The starting design was an antibody Fv, modelled against a putative DNA-binding protein with a helix-turn-helix domain, from a viral metagenome. Its VH loops gathered around one short helix of the target, while its VL loops reached across to the next.

Target sequence: MSENTRRNDLDIAANIVRLAKDGMRKTHIQFGANLSWSLTVRYLKKMVSGGLLVIESDKQYYATKEGKRWLGYYDRMMAVTPEELVS

Starting design: VH: EVQLVESGAEVKKPGSSVKVSCMASGGSISDYIISWVRQAPGQGLEWMGGILQKYGIVNYAQKFQGRVTITADASTSTVYMELSSLRSEDTAVYYCARLDLYDGGDDDDDDGDVWGQGTTVTVSS VL: QSALTQPASLSGSPGQSITISCSGSSSGFDDENEFSWYQQHPGKAPKLIIYDDSKRPSGVSDRLSGSKSGTTASLTISGLQAEDEADYYCSSIVESNTAVFGGGTKLTVL

Folding the sequences together gives this model.
Amino acid sequence: MSENTRRNDLDIAANIVRLAKDGMRKTHIQFGANLSWSLTVRYLKKMVSGGLLVIESDKQYYATKEGKRWLGYYDRMMAVTPEELVS
Amino acid sequence: EVQLVESGAEVKKPGSSVKVSCMASGGSISDYIISWVRQAPGQGLEWMGGILQKYGIVNYAQKFQGRVTITADASTSTVYMELSSLRSEDTAVYYCARLDLYDGGDDDDDDGDVWGQGTTVTVSS
Amino acid sequence: QSALTQPASLSGSPGQSITISCSGSSSGFDDENEFSWYQQHPGKAPKLIIYDDSKRPSGVSDRLSGSKSGTTASLTISGLQAEDEADYYCSSIVESNTAVFGGGTKLTVL
């Protein structure tokens, strides 16, 4: 297994929270996050269960208050992370 | 209701490029994925790529990666598809479309698909 | 592979029922995929007739029905009529975040 077989799960989750800030459909999240259908379903289920997202009656996914706070921590961490460590 | 109107037919030489436009009327397209789908004479439908302009997101089918470029101009509600390094096999009708696969499933209104009328591109060899 | 496989042609007599199959490869599809069906008459753009596996857009006859089993979608046309003679395409979103169409089925009404 090479270097990139490990997920950048946090990177994917952060992207999804960012896409879903003002609501986004599952298919638009798949399109924007460049994920397979199966991975999209799995991430969304985990992120809803973990409280980062909520699905509303309009069938869109929204970042929760907790999801937006988590994204803020992610962005601040990445802003000070040396590029050598993220490649 | 939104309508998609495409630019006129094109005749091109091998090795050149073609740029087809798709203008929306009767509504905005920035919140929707606009796809390009082509159909060679007597052949089936082939998805080439799509754009979700609001977020600046573009995806391409792997077959066309490197040869197709999809862009949009929000001020004119127009999407463009440019296909480069044309070959005779690229002779086809090129459709722009809002596909239900990406934008369907609403509560009380299944908007369905919206398709342009198609643009015939002929690559003479 | 990642392709949707349809029979190239089918025929039926007026009043009969026919079913068009659309099989997704295991490398590109699973049971979570949702399928659409399109009808295309000569010289015209495709028209959506089934979405979300089995739902019909407004204005589509209830003679057309869709279903799915695993990674295989089916379109059934009952009470076949001359105007049903057309090309039919299935479509879905695959693992590469792209829409794909089946190769199409030419339906002839004899």
């Amino acid at each position: 297994m090479s270097e990139n077989t490990r997920r950048n799960d946090l990177d994917i989750a952060a992207n999804i929270v960012r896409l879903a800030k003002d609501g986004m459909r599952k298919t638009h999240i798949q399109f924007g996050a460049n994920l397979s259908w199966s991975l999209t379903v799995r991430y969304l289920k985990k992120m809803v269960s973990g409280g980062l997202l909520v699905i509303e009656s309009d069938k869109q996914y929204y970042a929760t208050k907790e999801g937006k706070r988590w994204l803020g921590y992610y962005d601040r961490m990445m802003a000070v992370t040396p590029e050598e460590l993220v490649s | 209701e939104v309508q998609l109107v495409e630019s006129g037919a094109e005749v091109k030489k091998p090795g050149s490029s073609v740029k087809v436009s798709c203008m929306a009327s009767g509504g905005s397209i920035s919140d929707y994925i606009i796809s390009w789908v082509r159909q060679a004479p007597g052949q089936g439908l082939e998805w080439m790529g799509g754009i979700l302009q609001k977020y600046g997101i573009v995806n391409y089918a792997q077959k066309f990666q490197g040869r197709v470029t999809i862009t949009a101009d929000a001020s004119t509600s127009t999407v463009y598809m440019e296909l480069s390094s044309l070959r005779s096999e690229d002779t086809a009708v090129y459709y722009c479309a809002r596909l239900d696969l990406y934008d369907g499933g609403d509560d009380d209104d299944d908007d369905g698909d919206v398709w342009g009328q198609g643009t015939t591109v002929t690559v003479s060899s | 592979q990642s392709a949707l496989t349809q029979p190239a042609s089918l025929s039926g007599s007026p009043g009969q029922s026919i079913t068009i199959s659309c099989s997704g490869s295991s490398s590109g599809f699973d049971d979570e995929n949702e399928f659409s069906w399109y009808q295309q008459h000569p010289g015209k753009a495709p028209k959506l007739i089934i979405y979300d596996d089995s739902k019909r857009p407004s204005g589509v006859s209830d003679r057309l029905s869709g279903s799915k089993s695993g990674t295989t979608a089916s379109l059934t046309i009952s009470g076949l009529q001359a105007e049903d003679e057309a090309d039919y395409y299935c479509s879905s979103i695959v693992e590469s975040n792209t829409a794909v169409f089946g190769g199409g089925t030419k339906l002839t009404v004899l």

All structures here were predicted, and every change in binding was computed from them rather than measured. Residues are numbered sequentially along each chain, not by an antibody scheme. Binder residues carry a VH or VL label, and unlabelled ones belong to the target.

The interface centred on the target's Phe31, which was surrounded by VH Ile33, VH Leu52, VH Ile57 and VH Tyr102. VH Asn59 and VL Asn97 lay against it too, and hydrogen-bonded to its backbone. Farther out, VH Tyr55 rested on Met24, CDR-H3 met the stretch from Arg25 to His28, and VL Glu32 formed a salt bridge with Lys45. A script chose the swaps, making each variant from the best design so far, called the template.

The first variant paired VH Gly104Asp with VL Ile93Gln, and it ranked higher than the start. In CDR-L3, the isoleucine had only grazed Thr27 and Gln30, whereas the longer, polar glutamine settled against Gln30 and Trp37. In CDR-H3, the glycine's backbone hydrogen bond to Arg25 gave way to a faint contact between the aspartate and Lys59. VL Asp30 gained a salt bridge with Arg42, although VH Tyr102 let go of Thr27 and Phe31, and VH Asp103 lost its bond to His28. The VL gains may have outweighed those losses, but neither swap was tested alone. Both entered the template.

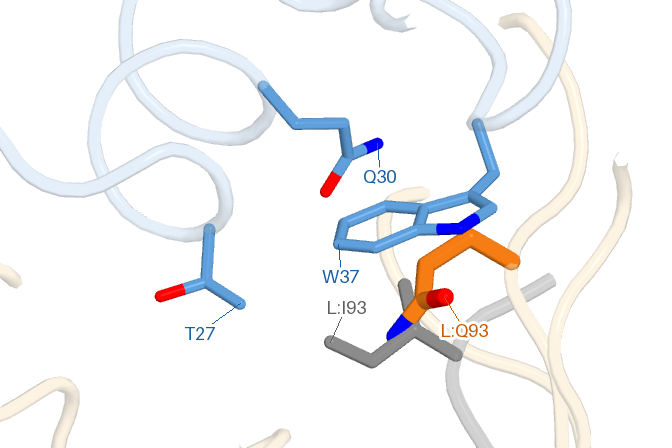
VL Ile93Gln, with the old side chain in gray, the new one in orange and the target's Thr27, Gln30 and Trp37 in blue. Throughout, dashed lines are the polar contacts of just the one model drawn; a bond that most other predictions lack is treated as absent in the text.

VL Asn97Leu came next and was less likely to bind, by the model. The asparagine had no consistent target contact in this template. Leucine merely brushed Gln30, while VL Gln93 stopped packing against that residue. A hydrophobic side chain may be a poor match for this polar patch.

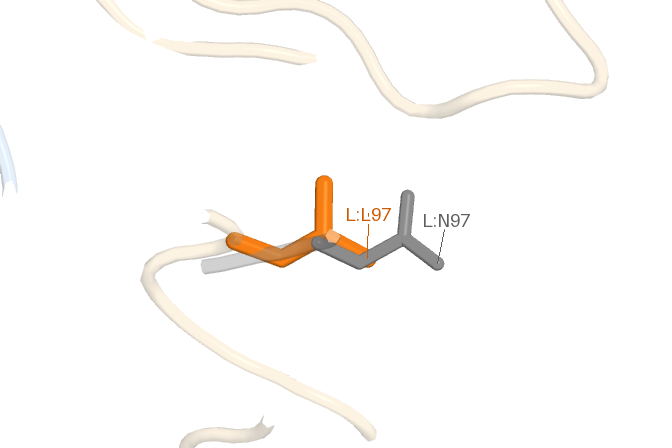
VL Asn97Leu, with the old binder laid onto the new pose and no target residue near enough to draw.

Combining VH Asp103Gly with VL Val94Leu lowered the ranking. VH position 103 traded a light touch on Lys59 for one on Thr27, and VL position 94 stayed at the fringe of Ser36. VH Tyr102 returned to Phe31 and VL Asn97 met Asn34, but VL Gln93 again slipped off Gln30. These mixed changes offered no clear explanation.

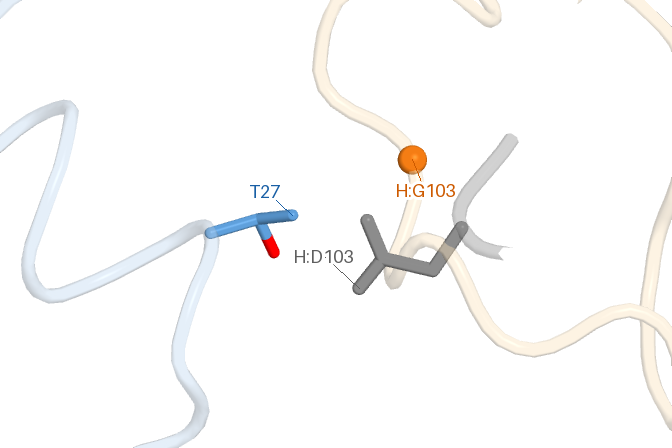
VH Asp103Gly near the target's Thr27, with the old binder laid onto the new pose.

With VL Val94Gly and VL Thr98His, the model judged the design more likely to bind. The glycine skimmed Ser36, as valine had, along with Trp37. The histidine gave up threonine's packing against Phe31 and only just reached Gln30. The gains lay elsewhere: VH Trp47 met Phe31, the VH Gly105 backbone hydrogen-bonded to Lys59, and VL Asn97 hydrogen-bonded to Asn34. Meanwhile, VL Glu34 left Trp37 and VL Gln93 left Gln30. The pair may have helped by letting CDR-L3 settle differently, and both swaps were carried forward.

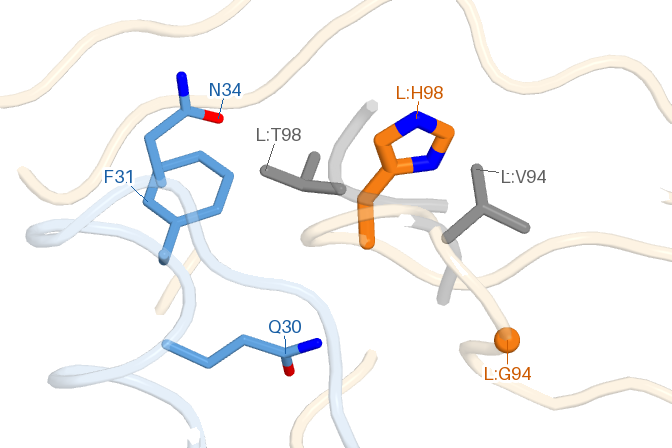
VL Val94Gly and VL Thr98His beside the target's Gln30, Phe31 and Asn34.

A variant carrying VH Ile33His and VH Tyr102Trp ranked far lower. The isoleucine had nestled against His28 and Phe31, while the tyrosine only grazed Arg25 in this template. Afterwards, the model could not place the antibody reliably, so there were no new contacts to interpret. A polar ring beside Phe31 or extra bulk in CDR-H3 could have been responsible.

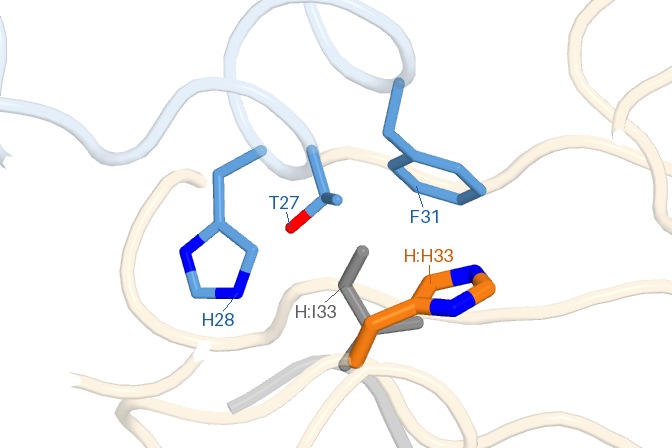
VH Ile33His with the target's Thr27, His28 and Phe31.

On its own, VH Asn59Thr made binding less likely, by the model. Threonine still lay against Phe31, and VL Asn97 joined it there, but the hydrogen bond from VH position 59 to the Phe31 backbone disappeared. The shorter, branched threonine probably could not reach where the asparagine's amide had.

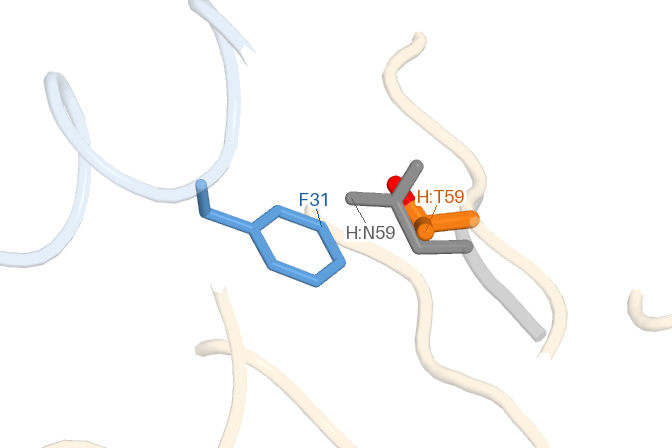
VH Asn59Thr next to the target's Phe31.

VH Gly50Met together with VL Gly94Tyr sent the ranking far lower. Both glycines had sat at the edge of contact, the VH one near Phe31 and the VL one near Ser36 and Trp37. With large side chains in their place, no trustworthy pose emerged. Crowding or lost backbone flexibility was a plausible cause at either site.

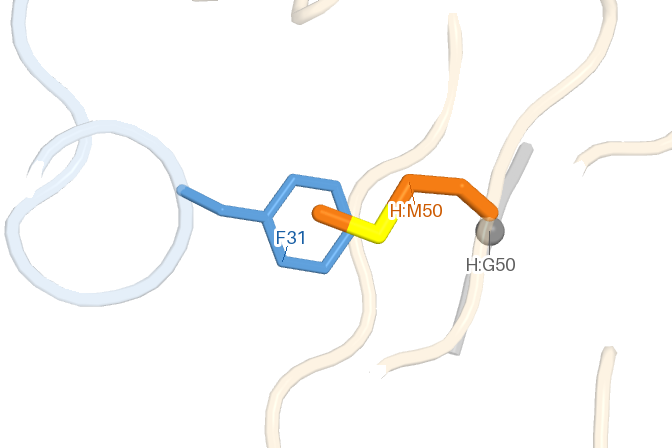
VH Gly50Met near the target's Phe31, with the variant laid onto the earlier design's pose.

The pairing of VH Leu52Gln and VL Asn97Gln was much less likely to bind, by the model. Leucine had covered His28 and Phe31, and its polar replacement kept only Phe31. VL Asn97 had lain against Gln30 and Asn34 and hydrogen-bonded to the latter, whereas glutamine, one carbon longer, scarcely met Gln30. Lys59 exchanged its bond to VH Gly105 for a salt bridge with VL Asp52, but also came near the positive VL Lys55. A new backbone hydrogen bond from VL Gly94 to Gln30 apparently could not offset the poorer fit at the swapped sites.

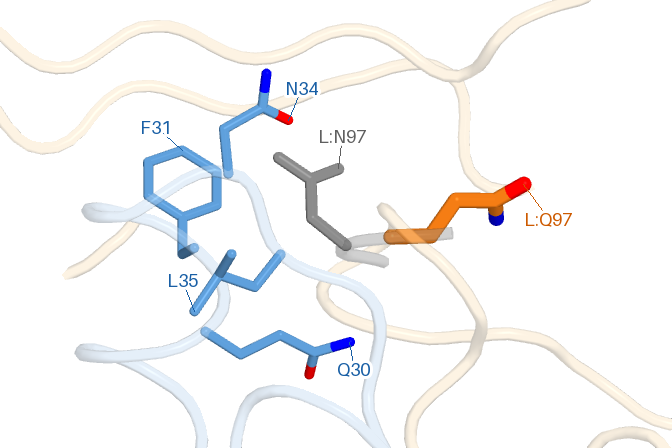
VL Asn97Gln with the target's Gln30, Phe31, Asn34 and Leu35.

VL Asn97Tyr, tried alone, ranked far below the template. The ring preserved the packing against Gln30 and Asn34 but not the hydrogen bond to Asn34. Lys59 again lost VH Gly105 and approached the like charge of VL Lys55. This suggested that filling the space was not enough, and that asparagine's small amide suited the site.

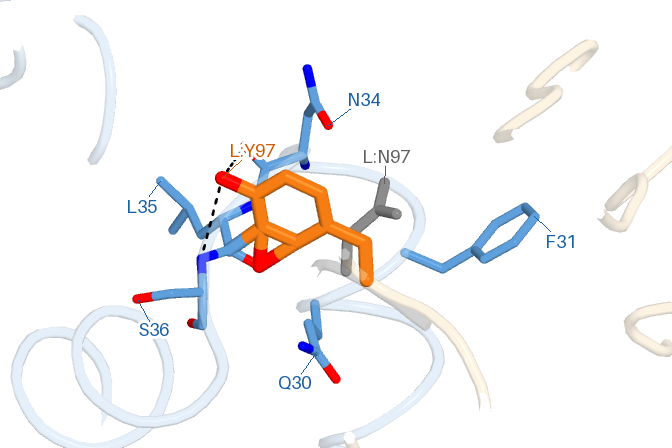
VL Asn97Tyr among the target's Gln30, Phe31, Asn34, Leu35 and Ser36.

Next, VH Asn59Gln and VL Glu32Arg gave a variant that ranked lower. Glutamine retained the packing and hydrogen bond at Phe31 and also reached Asn34. Arginine rested on Val41, but glutamate's salt bridge with Lys45 and backbone bond to Trp37 were gone. Reversing the charge opposite a basic helix seemed the likelier cause, though the swaps were not separated.

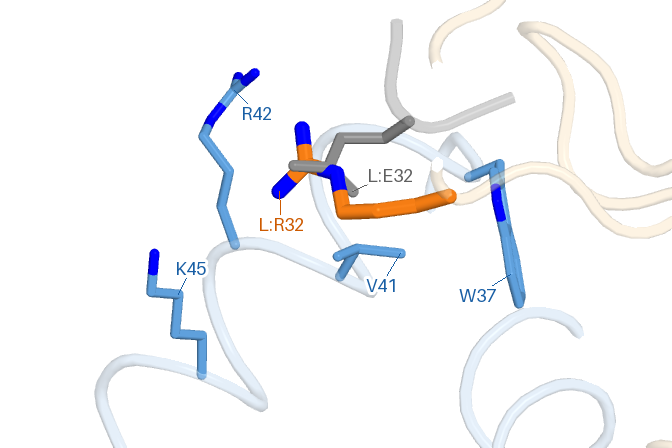
VL Glu32Arg facing the target's Trp37, Val41, Arg42 and Lys45.

VH Ile57Phe was more likely to bind, by the model. Isoleucine at this CDR-H2 position had covered Phe31 and Gly32, and phenylalanine kept both while extending to Leu19 and Met24. The larger ring probably buried more of this hydrophobic patch, enough to outweigh the packing lost between VH Trp47 and Phe31 and between VL Asn97 and Asn34. This variant became the template.

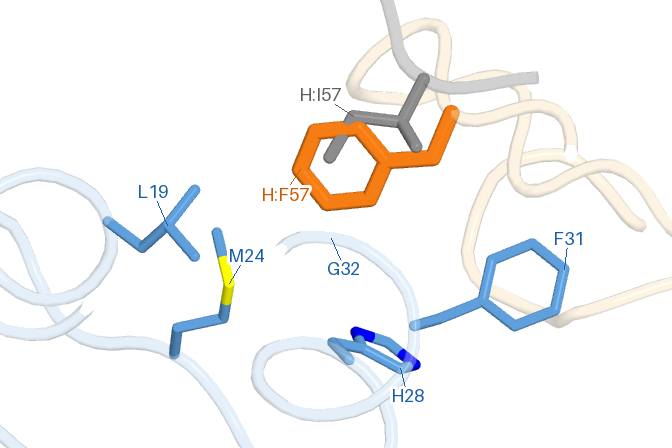
VH Ile57Phe with the target's Leu19, Met24, His28, Phe31 and Gly32.

VL Asn97Leu was then tried on the new template, where it ranked far lower. By now the asparagine lay against Gln30, hydrogen-bonded to Asn34 and shared a backbone-to-backbone bond with Leu35. Leucine managed only a glancing contact with Gln30. CDR-H3 shifted too: VH Asp103 engaged Arg25 and Thr27, while VH Tyr102 lost Thr27 and Phe31, and VH Asp104 came off Arg25. The penalty may have exceeded the earlier one because the asparagine now had more to lose.

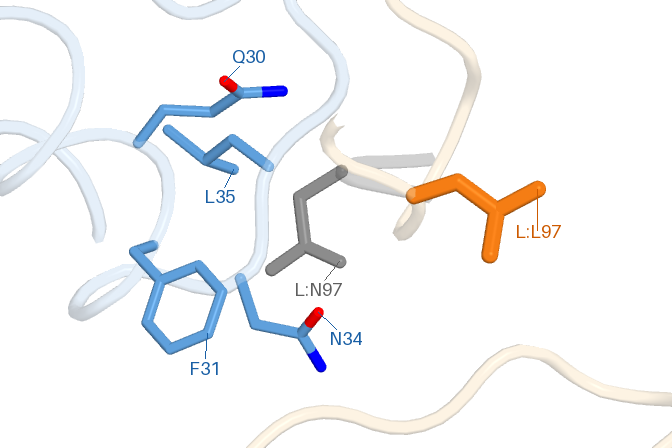
VL Asn97Leu beside the target's Gln30, Phe31, Asn34 and Leu35.

The model rated VH Ile33Val plus VH Asp104Ser less likely to bind. Valine still met Phe31, as isoleucine had. The aspartate, in this template, ran along Arg25, Lys26 and Thr27, hydrogen-bonding to the backbone and side chain of Thr27. Serine hardly reached Thr27. Losing a carboxylate beside this basic stretch was the more visible change, although the smaller valine may have contributed.

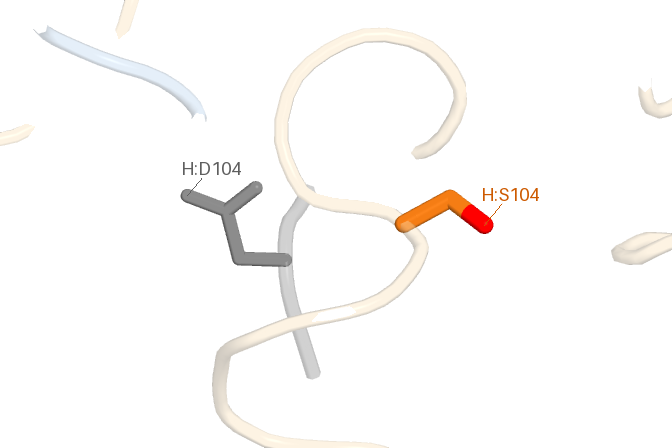
VH Asp104Ser, with the old binder laid onto the new pose and no target residue near enough to draw.

VH Asp104Gly and VL Gly94Val, both returns to starting residues, together ranked lower. Neither held a stable contact with the target. The aspartate's hold on Arg25 through Thr27 vanished, as did the light touch of VL Gly94 on Ser36 and Trp37. This again suggested a role for the aspartate, without isolating it.

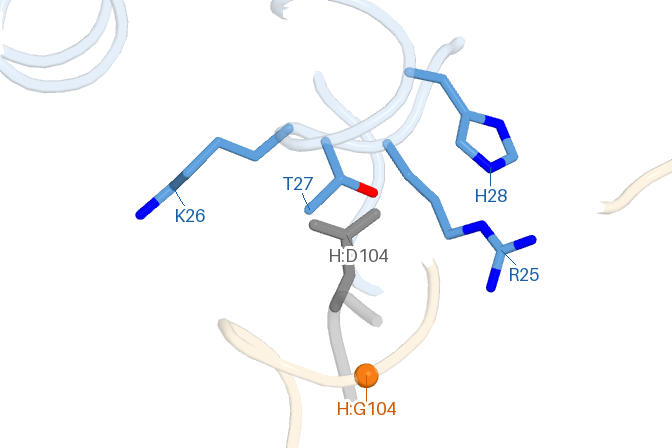
VH Asp104Gly with the target's Arg25, Lys26, Thr27 and His28.

VL Asn33Gly left the ranking about where it was. The asparagine in CDR-L1 had only skirted Trp37 and Ser38. Glycine made a backbone hydrogen bond to Trp37, but VL Gln93 lost its packing against the same residue, so gain and loss may have cancelled. The swap was not kept.

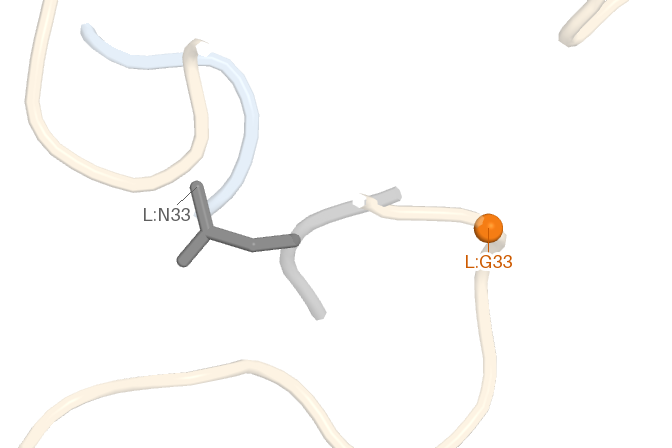
VL Asn33Gly, with the old binder laid onto the new pose and no target residue near enough to draw.

With VH Asp103Ser and VL Asn33Thr, binding was about as likely as before, by the model. Serine brushed Thr27 just as aspartate had, and threonine dropped asparagine's marginal contacts with Trp37 and Ser38. VL Asn97 added packing against Asn34 and a bond to its backbone, without evident benefit. Both swapped positions appeared peripheral, and the template stayed unchanged.

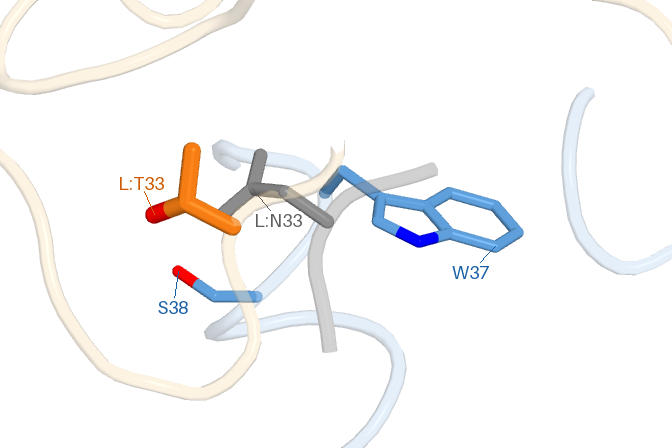
VL Asn33Thr near the target's Trp37 and Ser38.

The best design overall was therefore the variant that introduced VH Ile57Phe, which also carried VH Gly104Asp, VL Ile93Gln, VL Val94Gly and VL Thr98His. It ranked far higher than the start, and its interface was predicted with confidence.

Final design: VH: EVQLVESGAEVKKPGSSVKVSCMASGGSISDYIISWVRQAPGQGLEWMGGILQKYGFVNYAQKFQGRVTITADASTSTVYMELSSLRSEDTAVYYCARLDLYDDGDDDDDDGDVWGQGTTVTVSS VL: QSALTQPASLSGSPGQSITISCSGSSSGFDDENEFSWYQQHPGKAPKLIIYDDSKRPSGVSDRLSGSKSGTTASLTISGLQAEDEADYYCSSQGESNHAVFGGGTKLTVL

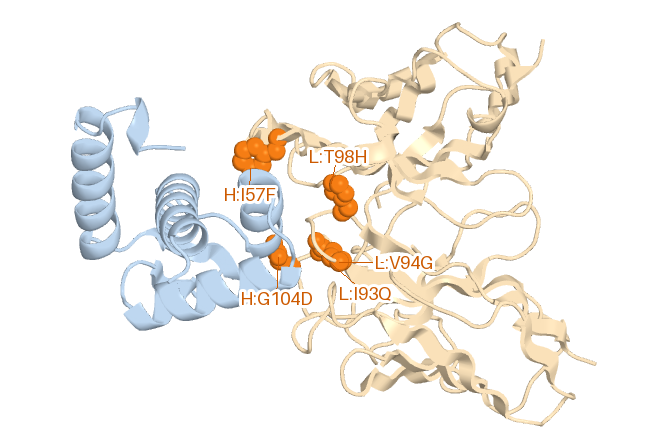
The whole final complex, with the target in pale blue, the binder in pale orange and the side chains that differ from the start as orange spheres.

Against this target, the predictions favored a hydrophobic cradle around Phe31, built from VH Ile33, VH Leu52 and VH Tyr102, with the rings of VH Tyr55 and VH Phe57 covering Met24 and the latter reaching Leu19. Beside it, they favored well-placed amides: VH Asn59 for the Phe31 backbone, VL Gln93 for Gln30 and Trp37, and especially VL Asn97 for the loop at Asn34 and Leu35. Acidic residues suited the basic rim, with VH Asp104 along Arg25 through Thr27, VH Asp107 at Lys59, VL Asp30 at Arg42 and VL Glu32 at Lys45. VL position 33 and VH position 103 tolerated some change.

The clearest things to avoid, by the model, were leucine or tyrosine at VL position 97 and threonine at VH position 59. Paired swaps also argued, less directly, against making the Phe31 cradle more polar, replacing VH Gly50 and VL Gly94 with bulky residues, or giving up the negative charges of VH Asp104 and VL Glu32.